User: The target is a YopX protein domain-containing protein from Clostridium.

Target sequence: MKSNIFAIYKGKEYPAGISADGRFVLRSDDENDMNYGFTNNTGINRTVKCFKYVLKSELDEVYRKNTKAEYCGYEFGVVDEFENMLLIYAMSGDYRIWLQLGMECVDKGIYQKWVEKKDVIVKVDKEVL

Starting binder: MLENMSDEELKELFRRLVERLEEGEVTIKEVAEVFSKLSPKKRIEVFAELGVKVKKNPERKLARFLFLYLFNKYMSKYEDEFMEAFEKRQ

In silico complex, binder last:
Amino acid sequence: MKSNIFAIYKGKEYPAGISADGRFVLRSDDENDMNYGFTNNTGINRTVKCFKYVLKSELDEVYRKNTKAEYCGYEFGVVDEFENMLLIYAMSGDYRIWLQLGMECVDKGIYQKWVEKKDVIVKVDKEVL
Amino acid sequence: MLENMSDEELKELFRRLVERLEEGEVTIKEVAEVFSKLSPKKRIEVFAELGVKVKKNPERKLARFLFLYLFNKYMSKYEDEFMEAFEKRQ
Repeated sequence: MKSNIFAIYKGKEYPAGISADGRFVLRSDDENDMNYGFTNNTGINRTVKCFKYVLKSELDEVYRKNTKAEYCGYEFGVVDEFENMLLIYAMSGDYRIWLQLGMECVDKGIYQKWVEKKDVIVKVDKEVL
Repeated sequence: MLENMSDEELKELFRRLVERLEEGEVTIKEVAEVFSKLSPKKRIEVFAELGVKVKKNPERKLARFLFLYLFNKYMSKYEDEFMEAFEKRQ
């Protein structure tokens, strides 16, 4: 499961995070970023090559990418992703349709399904942070 | 009333609501409402606890959905701090 937070820093988009103390962390797989103040990531569970802590004031933009997926003509939220698959969900709408689409009921009023990315139209909305 | 509860009281309420959710007594939205009132530091704490529970009990689909839902809505920005807190609890 990956963060859906992003920041524009000096014209380049980076996956990002926010610490509880308000600092932002930029993540990068571009080794050349280490020449520009990024720190080599030597952590045990490394998923990116390097990172940099910055202040919000140093960022051009900070936003969340809210992903929706249109599947079989209906719009769903997306709560997970793995390889070529998305975990779509619905918390409203007609459950009979959700069942007909092969979605699994995980609780009263909540349906989900792993679907292939090729079978959906992905829509991304930016939520400014 | 949530507005009159301290951050520590909200944390304890969240823990109880997660148990009640699994018993069918409350909804995802109700649990998420309480979660949304926590400070970032307390969110990280209880979210890490939930993550450990979900990892140990992967068959509990509702708890897993709650975890994924809260991550996407509230916790994605604190991924690094969450991972640190999660690893310390394993």

All structures and binding outcomes here are predictions from modeled interfaces, not measurements.

Binder Lys77, in helix 4, packs against target Ile5 and Ile18, shares a backbone hydrogen bond with Ile18, and lies near the target's like-charged Arg64. True or false: swapping Lys77 to Arg strengthens predicted binding.

Reply: False; predicted binding is essentially unchanged. Arginine keeps those contacts and the positive charge near target Arg64, which probably explains the tie. The starting design remains the template, the best design so far, on which each candidate is built.

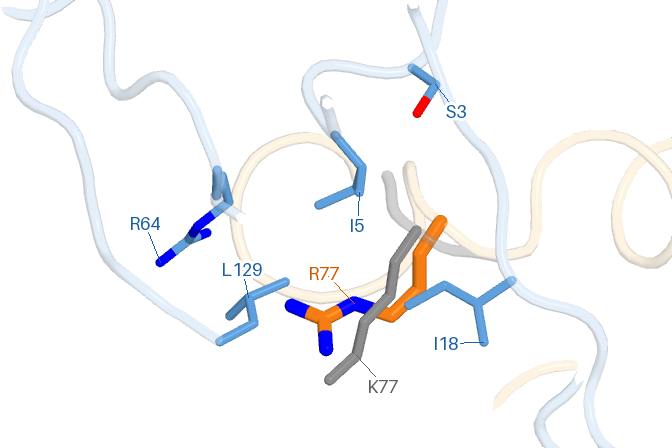
Lys77 to Arg, with the old side chain gray, the new one orange, and target Ser3, Ile5, Ile18, Arg64 and Leu129 blue. Here and below, any dashes link polar atoms that lie close in one sampled model; the discussion ignores those that don't recur across predictions.

User: Binder Phe65, in helix 4, rests on target Val79, Tyr89, Met91, Val106 and Ile110. True or false: with Phe65 to Ser, predicted binding falls below the template's.

Reply: True, it is predicted to bind far less well, and the complex cannot be modeled with confidence. Small, polar serine presumably cannot cover the hydrophobic patch that the ring occupies. Phe65 stays.

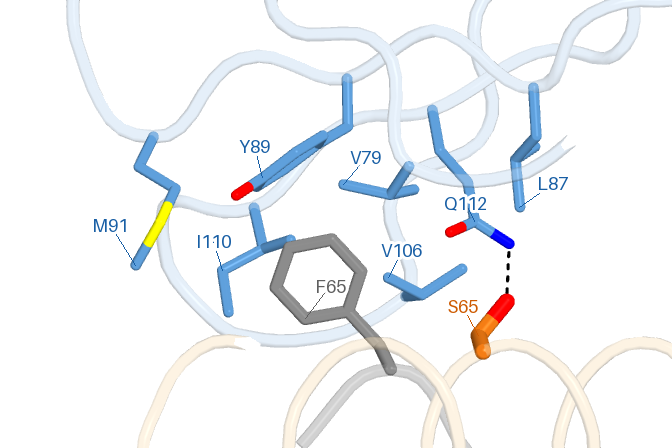
Phe65 to Ser, with target Val79, Leu87, Tyr89, Met91, Val106, Ile110 and Gln112.

User: Binder Glu79, in helix 4, forms a salt bridge with target Arg27, touches target Ser3 and hydrogen-bonds to its backbone. What is the expected effect of Glu79 to Gln?

Reply: It is expected to enhance binding, and this candidate becomes the template. Glutamine gives up the salt bridge and Ser3 packing but hydrogen-bonds to the backbone of target Met1 and Ser3. Its amide can donate as well as accept hydrogen bonds, which may suit this stretch of backbone.

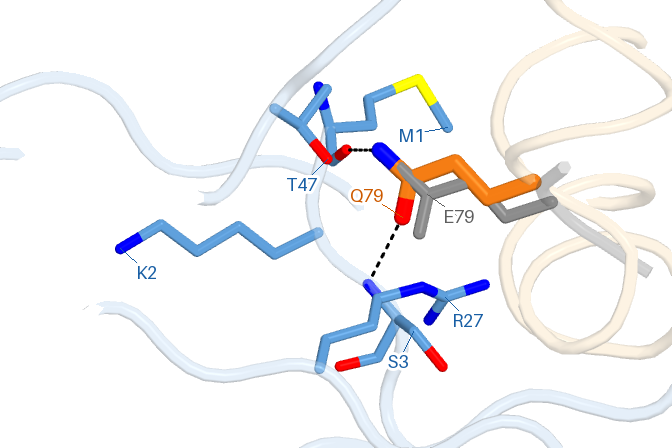
Glu79 to Gln, with target Met1, Lys2, Ser3, Arg27 and Thr47.

User: Binder Glu87, late in helix 4, has no lasting contact with the target. True or false: Glu87 to Gly improves predicted binding.

Reply: False; predicted binding gets weaker, so Glu87 stays. Glycine makes no steady contact either, leaving the loss unexplained by contacts. Its flexibility may loosen the helix that carries most of the interface.

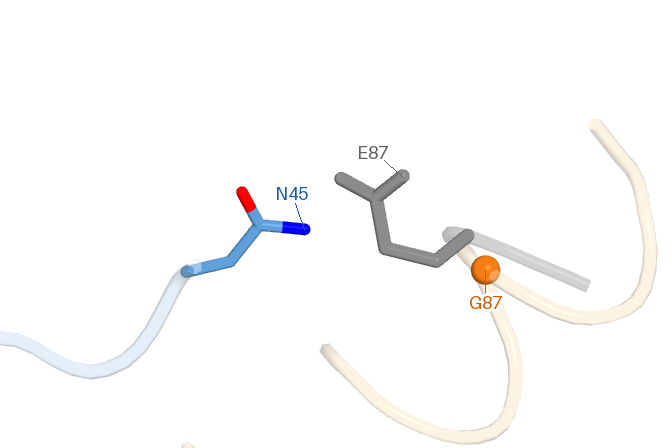
Glu87 to Gly, with target Asn45.

User: Binder Leu62, in helix 4, lies against target Val106 and Asp107. True or false: with Leu62 to Lys, the binder is predicted to bind less well than the template.

Reply: False; it is predicted to bind better, and the swap joins Gln79 in the template. Lysine leaves Val106 but still packs on Asp107 and adds a salt bridge to it, the likely source of the gain.

Other contacts shift too. Binder Ile28 gains packing and a backbone hydrogen bond with target Asp107, and binder Lys29 bonds to the target's Met91 backbone. Binder Ile28 and Phe65 lose touch with Met91, and binder Leu68 with target Met1.

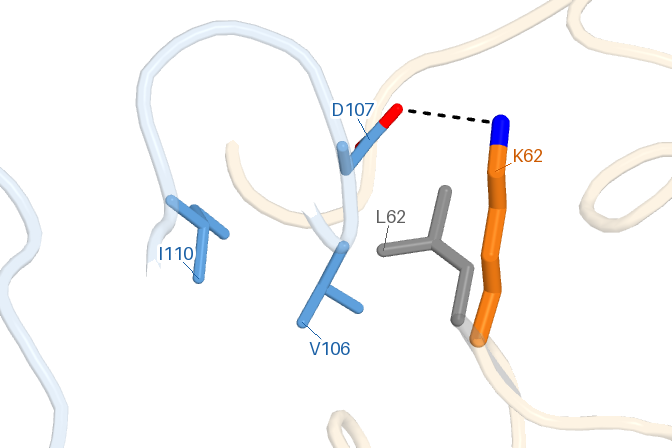
Leu62 to Lys, with target Val106, Asp107 and Ile110.

User: Binder Phe47, in helix 3, makes no consistent target contact. What is the expected effect of Phe47 to Tyr?

Reply: It is expected to have essentially no effect, so Phe47 stays. Tyrosine only grazes target Met1, probably too lightly to matter. Elsewhere, binder Asn72 regains a hydrogen bond to the target's Val79 backbone, also seen in the starting design.

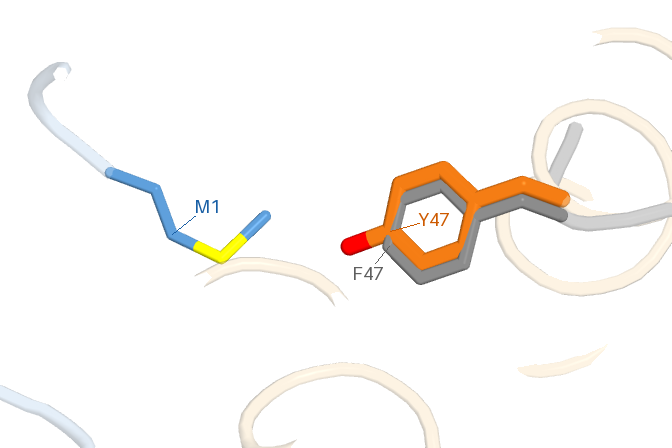
Phe47 to Tyr, with target Met1.

User: Binder Lys73, in helix 4, just brushes target Arg64. True or false: Lys73 to Arg strengthens predicted binding.

Reply: False; predicted binding stays about level, and the template stands. Arginine keeps the same charge and faint contact, so the target probably sees little difference. The binder's Asn72 bond appears here too.

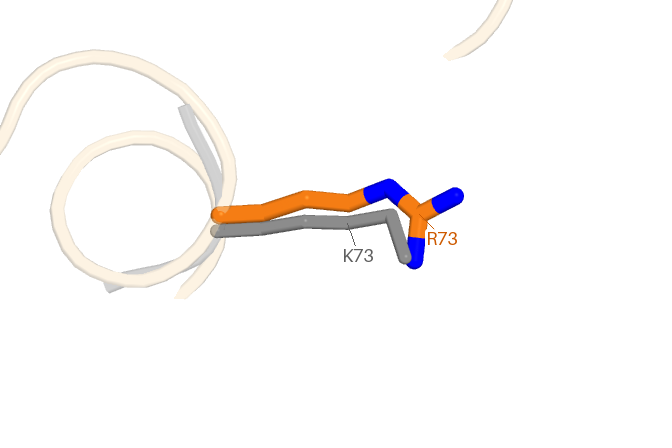
Lys73 to Arg, with no target residue close enough to draw.

User: In the current template, binder Lys77 still packs on target Ile5 and Ile18, with its backbone bond to Ile18. True or false: with Lys77 to Arg in this setting, predicted binding drops.

Reply: False; it is predicted to bind about as well, and the swap is not kept. Arginine preserves those contacts while bringing its charge close to target Arg64, and binder Lys29 slips off target Gly109. Again, the two long, basic side chains seem interchangeable here.

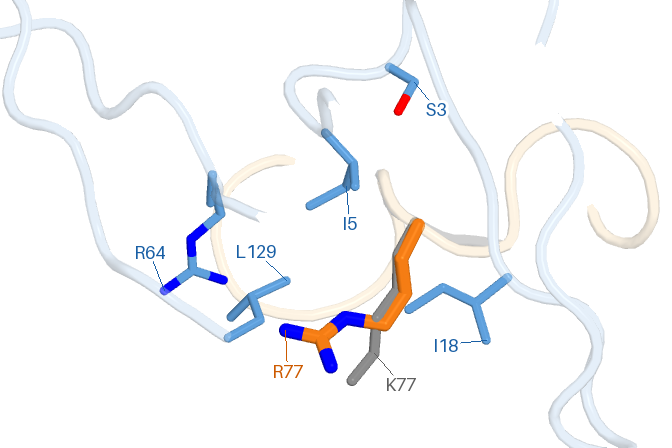
Lys77 to Arg, with target Ser3, Ile5, Ile18, Arg64 and Leu129.

User: Binder Leu68, in helix 4, leans on target Asp80. What is the expected effect of Leu68 to Met?

Reply: No real change is expected, so Leu68 stays. Methionine packs on the same aspartate, and the binder's Asn72 bond returns. Either nonpolar side chain, similar in size, appears to fill this space adequately.

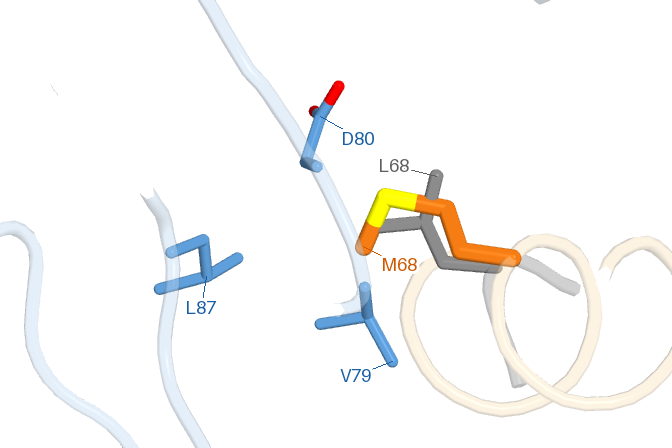
Leu68 to Met, with target Val79, Asp80 and Leu87.

User: Binder Lys61, in helix 4, forms a salt bridge with target Glu104. True or false: Lys61 to Ser improves predicted binding.

Reply: False; predicted binding is much the same, and Lys61 stays. Serine keeps no steady target contact, suggesting that the bridge contributes little, perhaps because water competes well for both charges.

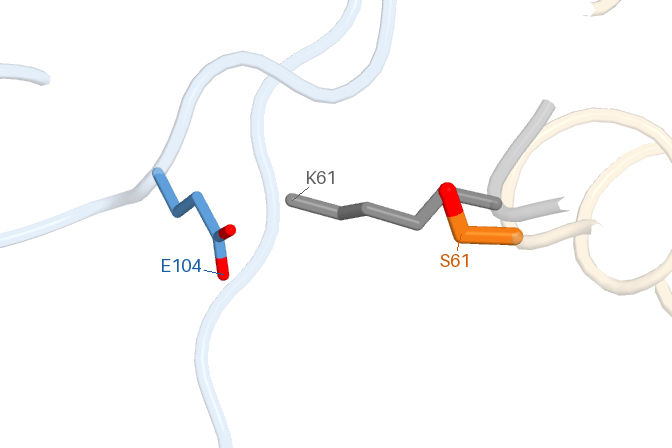
Lys61 to Ser, with target Glu104.

User: Binder Asp80, in helix 4, makes a salt bridge to target Arg27. True or false: with Asp80 to Gln, predicted binding no longer matches the template's.

Reply: False; it is predicted to bind about equally well, and the template stands. Glutamine only skims target Arg27 and Asn45, while the binder's Asn72 bond reappears. This salt bridge also looks dispensable.

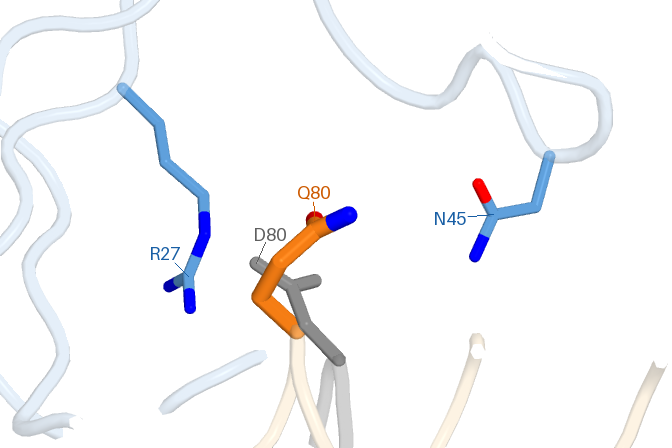
Asp80 to Gln, with target Arg27 and Asn45.

User: Binder Ile28, in helix 2, packs against target Asp107 and Ile110 and has a backbone hydrogen bond with Asp107. What is the expected effect of Ile28 to Gln?

Reply: It is expected to diminish binding, so Ile28 stays. Glutamine keeps those contacts and adds hydrogen bonds to target Asp107 and the target's Val106 backbone. The binder's Asn72 bond appears, and its Lys29 leaves target Gly109. Stripping water from a polar amide beside Ile110 may cost more than the new bonds repay.

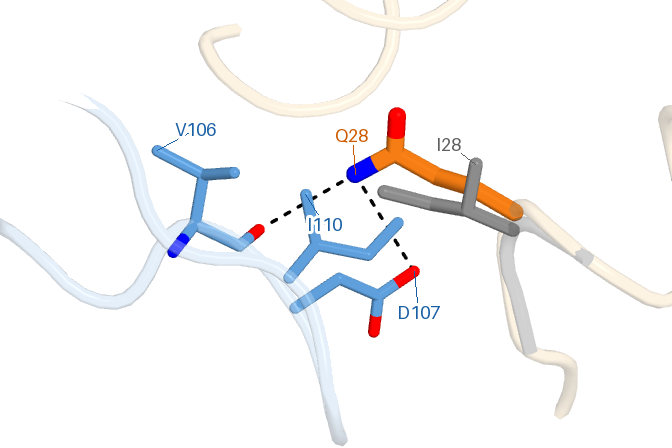
Ile28 to Gln, with target Val106, Asp107 and Ile110.

User: Binder Phe71, in helix 4, sits against target Met1. True or false: Phe71 to Met strengthens predicted binding.

Reply: False; predicted binding hardly moves, and Phe71 stays. Methionine also packs on Met1, so a sizable nonpolar side chain seems sufficient, aromatic or not.

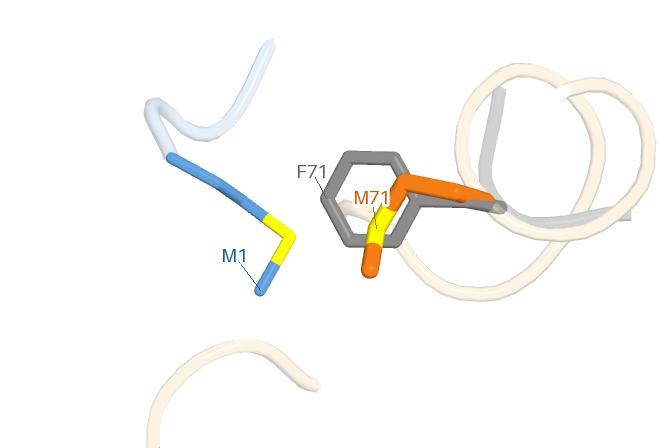
Phe71 to Met, with target Met1.

User: Binder Lys41, in helix 3, has no stable contact with the target. True or false: with Lys41 to His, predicted binding falls short of the template's.

Reply: False; it is predicted to hold about even, and Lys41 stays. Histidine reaches target Ala20, probably too small a contact to matter. The binder's Asn72 bond and the loss of its Lys29 contact with target Gly109 recur. Both accompany level and weaker candidates, so neither seems decisive.

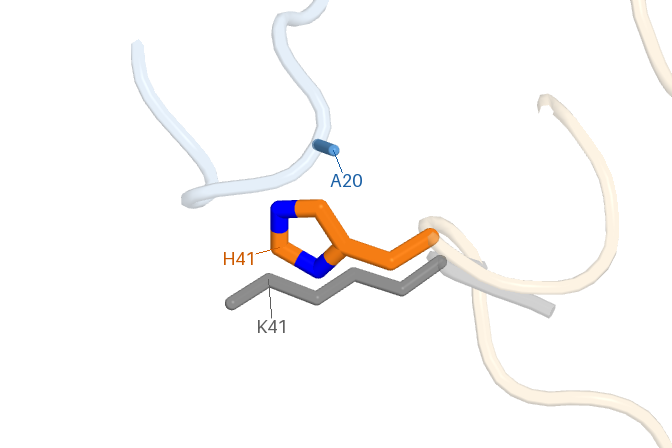
Lys41 to His, with target Ala20.

User: Binder Asp80 still pairs with target Arg27 through a salt bridge. What is the expected effect of Asp80 to Glu?

Reply: It is expected to make little difference, so Asp80 stays. Glutamate keeps the bridge and adds packing on Arg27, while binder Lys29 again leaves target Gly109. With aspartate, glutamate and glutamine all comparable, this position seems tolerant of both length and charge.

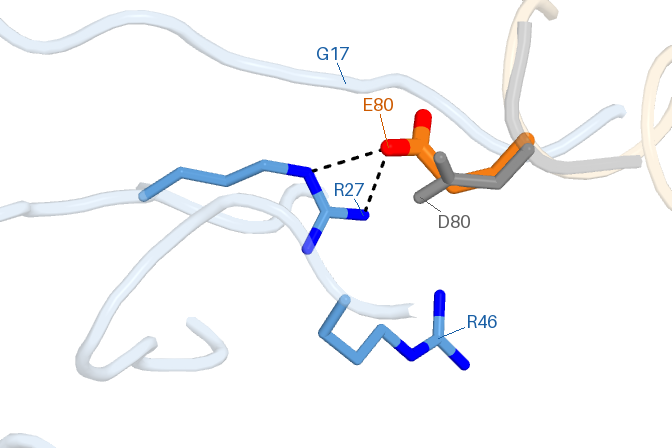
Asp80 to Glu, with target Gly17, Arg27 and Arg46.

User: Binder Lys77 rests on target Ile5 and Ile18, its backbone bonded to that of Ile18. True or false: Lys77 to Leu improves predicted binding.

Reply: True, predicted binding improves, and this candidate becomes the template. Leucine has the same partners and backbone bond, so the contacts alone do not explain it. A nonpolar side chain probably suits the isoleucines better and avoids positive charge in the vicinity of target Arg64. That would also explain why arginine brings no gain.

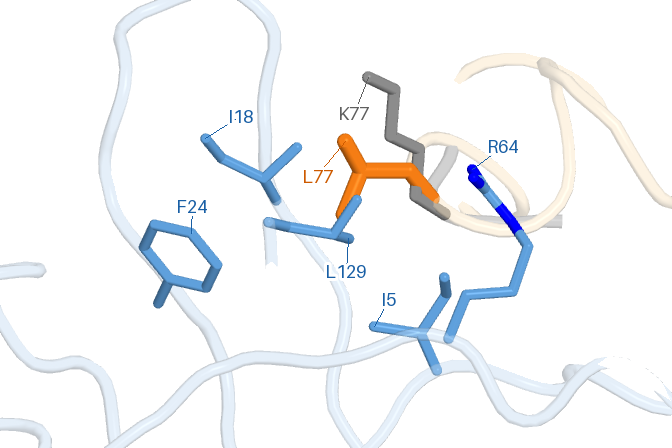
Lys77 to Leu, with target Ile5, Ile18, Phe24, Arg64 and Leu129.

User: Binder Asn4, in a loop near the start of the chain, makes no steady target contact. True or false: with Asn4 to Lys, predicted binding is weaker than the template's.

Reply: False; it is predicted to bind about as well, and Asn4 stays. Lysine finds no lasting partner either, so this position probably lies outside the interface.

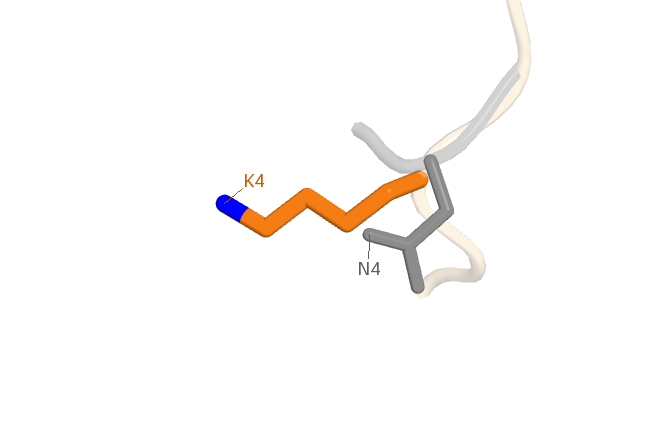
Asn4 to Lys, with no target residue close enough to draw.

User: Which design is best overall?

Reply: The template carrying Glu79 to Gln, Leu62 to Lys and Lys77 to Leu. It is predicted to bind far better than the starting design, with a confidently modeled interface.

Final binder: MLENMSDEELKELFRRLVERLEEGEVTIKEVAEVFSKLSPKKRIEVFAELGVKVKKNPERKKARFLFLYLFNKYMSLYQDEFMEAFEKRQ

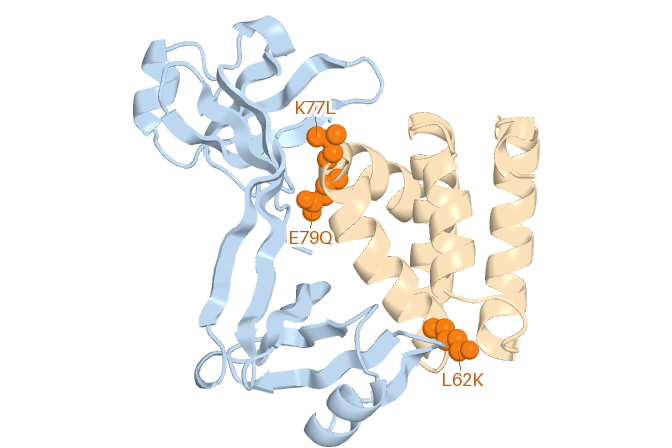
The final complex, with the target pale blue, the binder pale orange, and side chains that differ from the start as orange spheres.

User: What does this target want from a binder?

Reply: The predictions favor nonpolar side chains on its hydrophobic patches. Binder Phe65 covers target Val79, Tyr89, Val106 and Ile110, with binder Ile28 also on Ile110, while binder Leu77 covers target Ile5 and Ile18. Alongside these, they favor lysine at binder position 62, facing target Asp107, and a neutral amide at 79, bonding to the target's Met1 backbone.

Binder positions 68 and 71 accept methionine, and the salt bridges from 61 and 80 each appear optional. Other modeled contacts go untested by swaps, including binder Arg64 with target Asp80, binder Tyr69 with target Tyr89 and Met91, and binder Tyr78 and Glu81 along target Ile18 to Ala20.

The predictions argue against a small polar residue at binder position 65, a polar amide at 28, positive charge at 77, and glycine at 87 in the main binding helix. They favor matching each side chain to its surroundings over simply adding hydrogen bonds or salt bridges.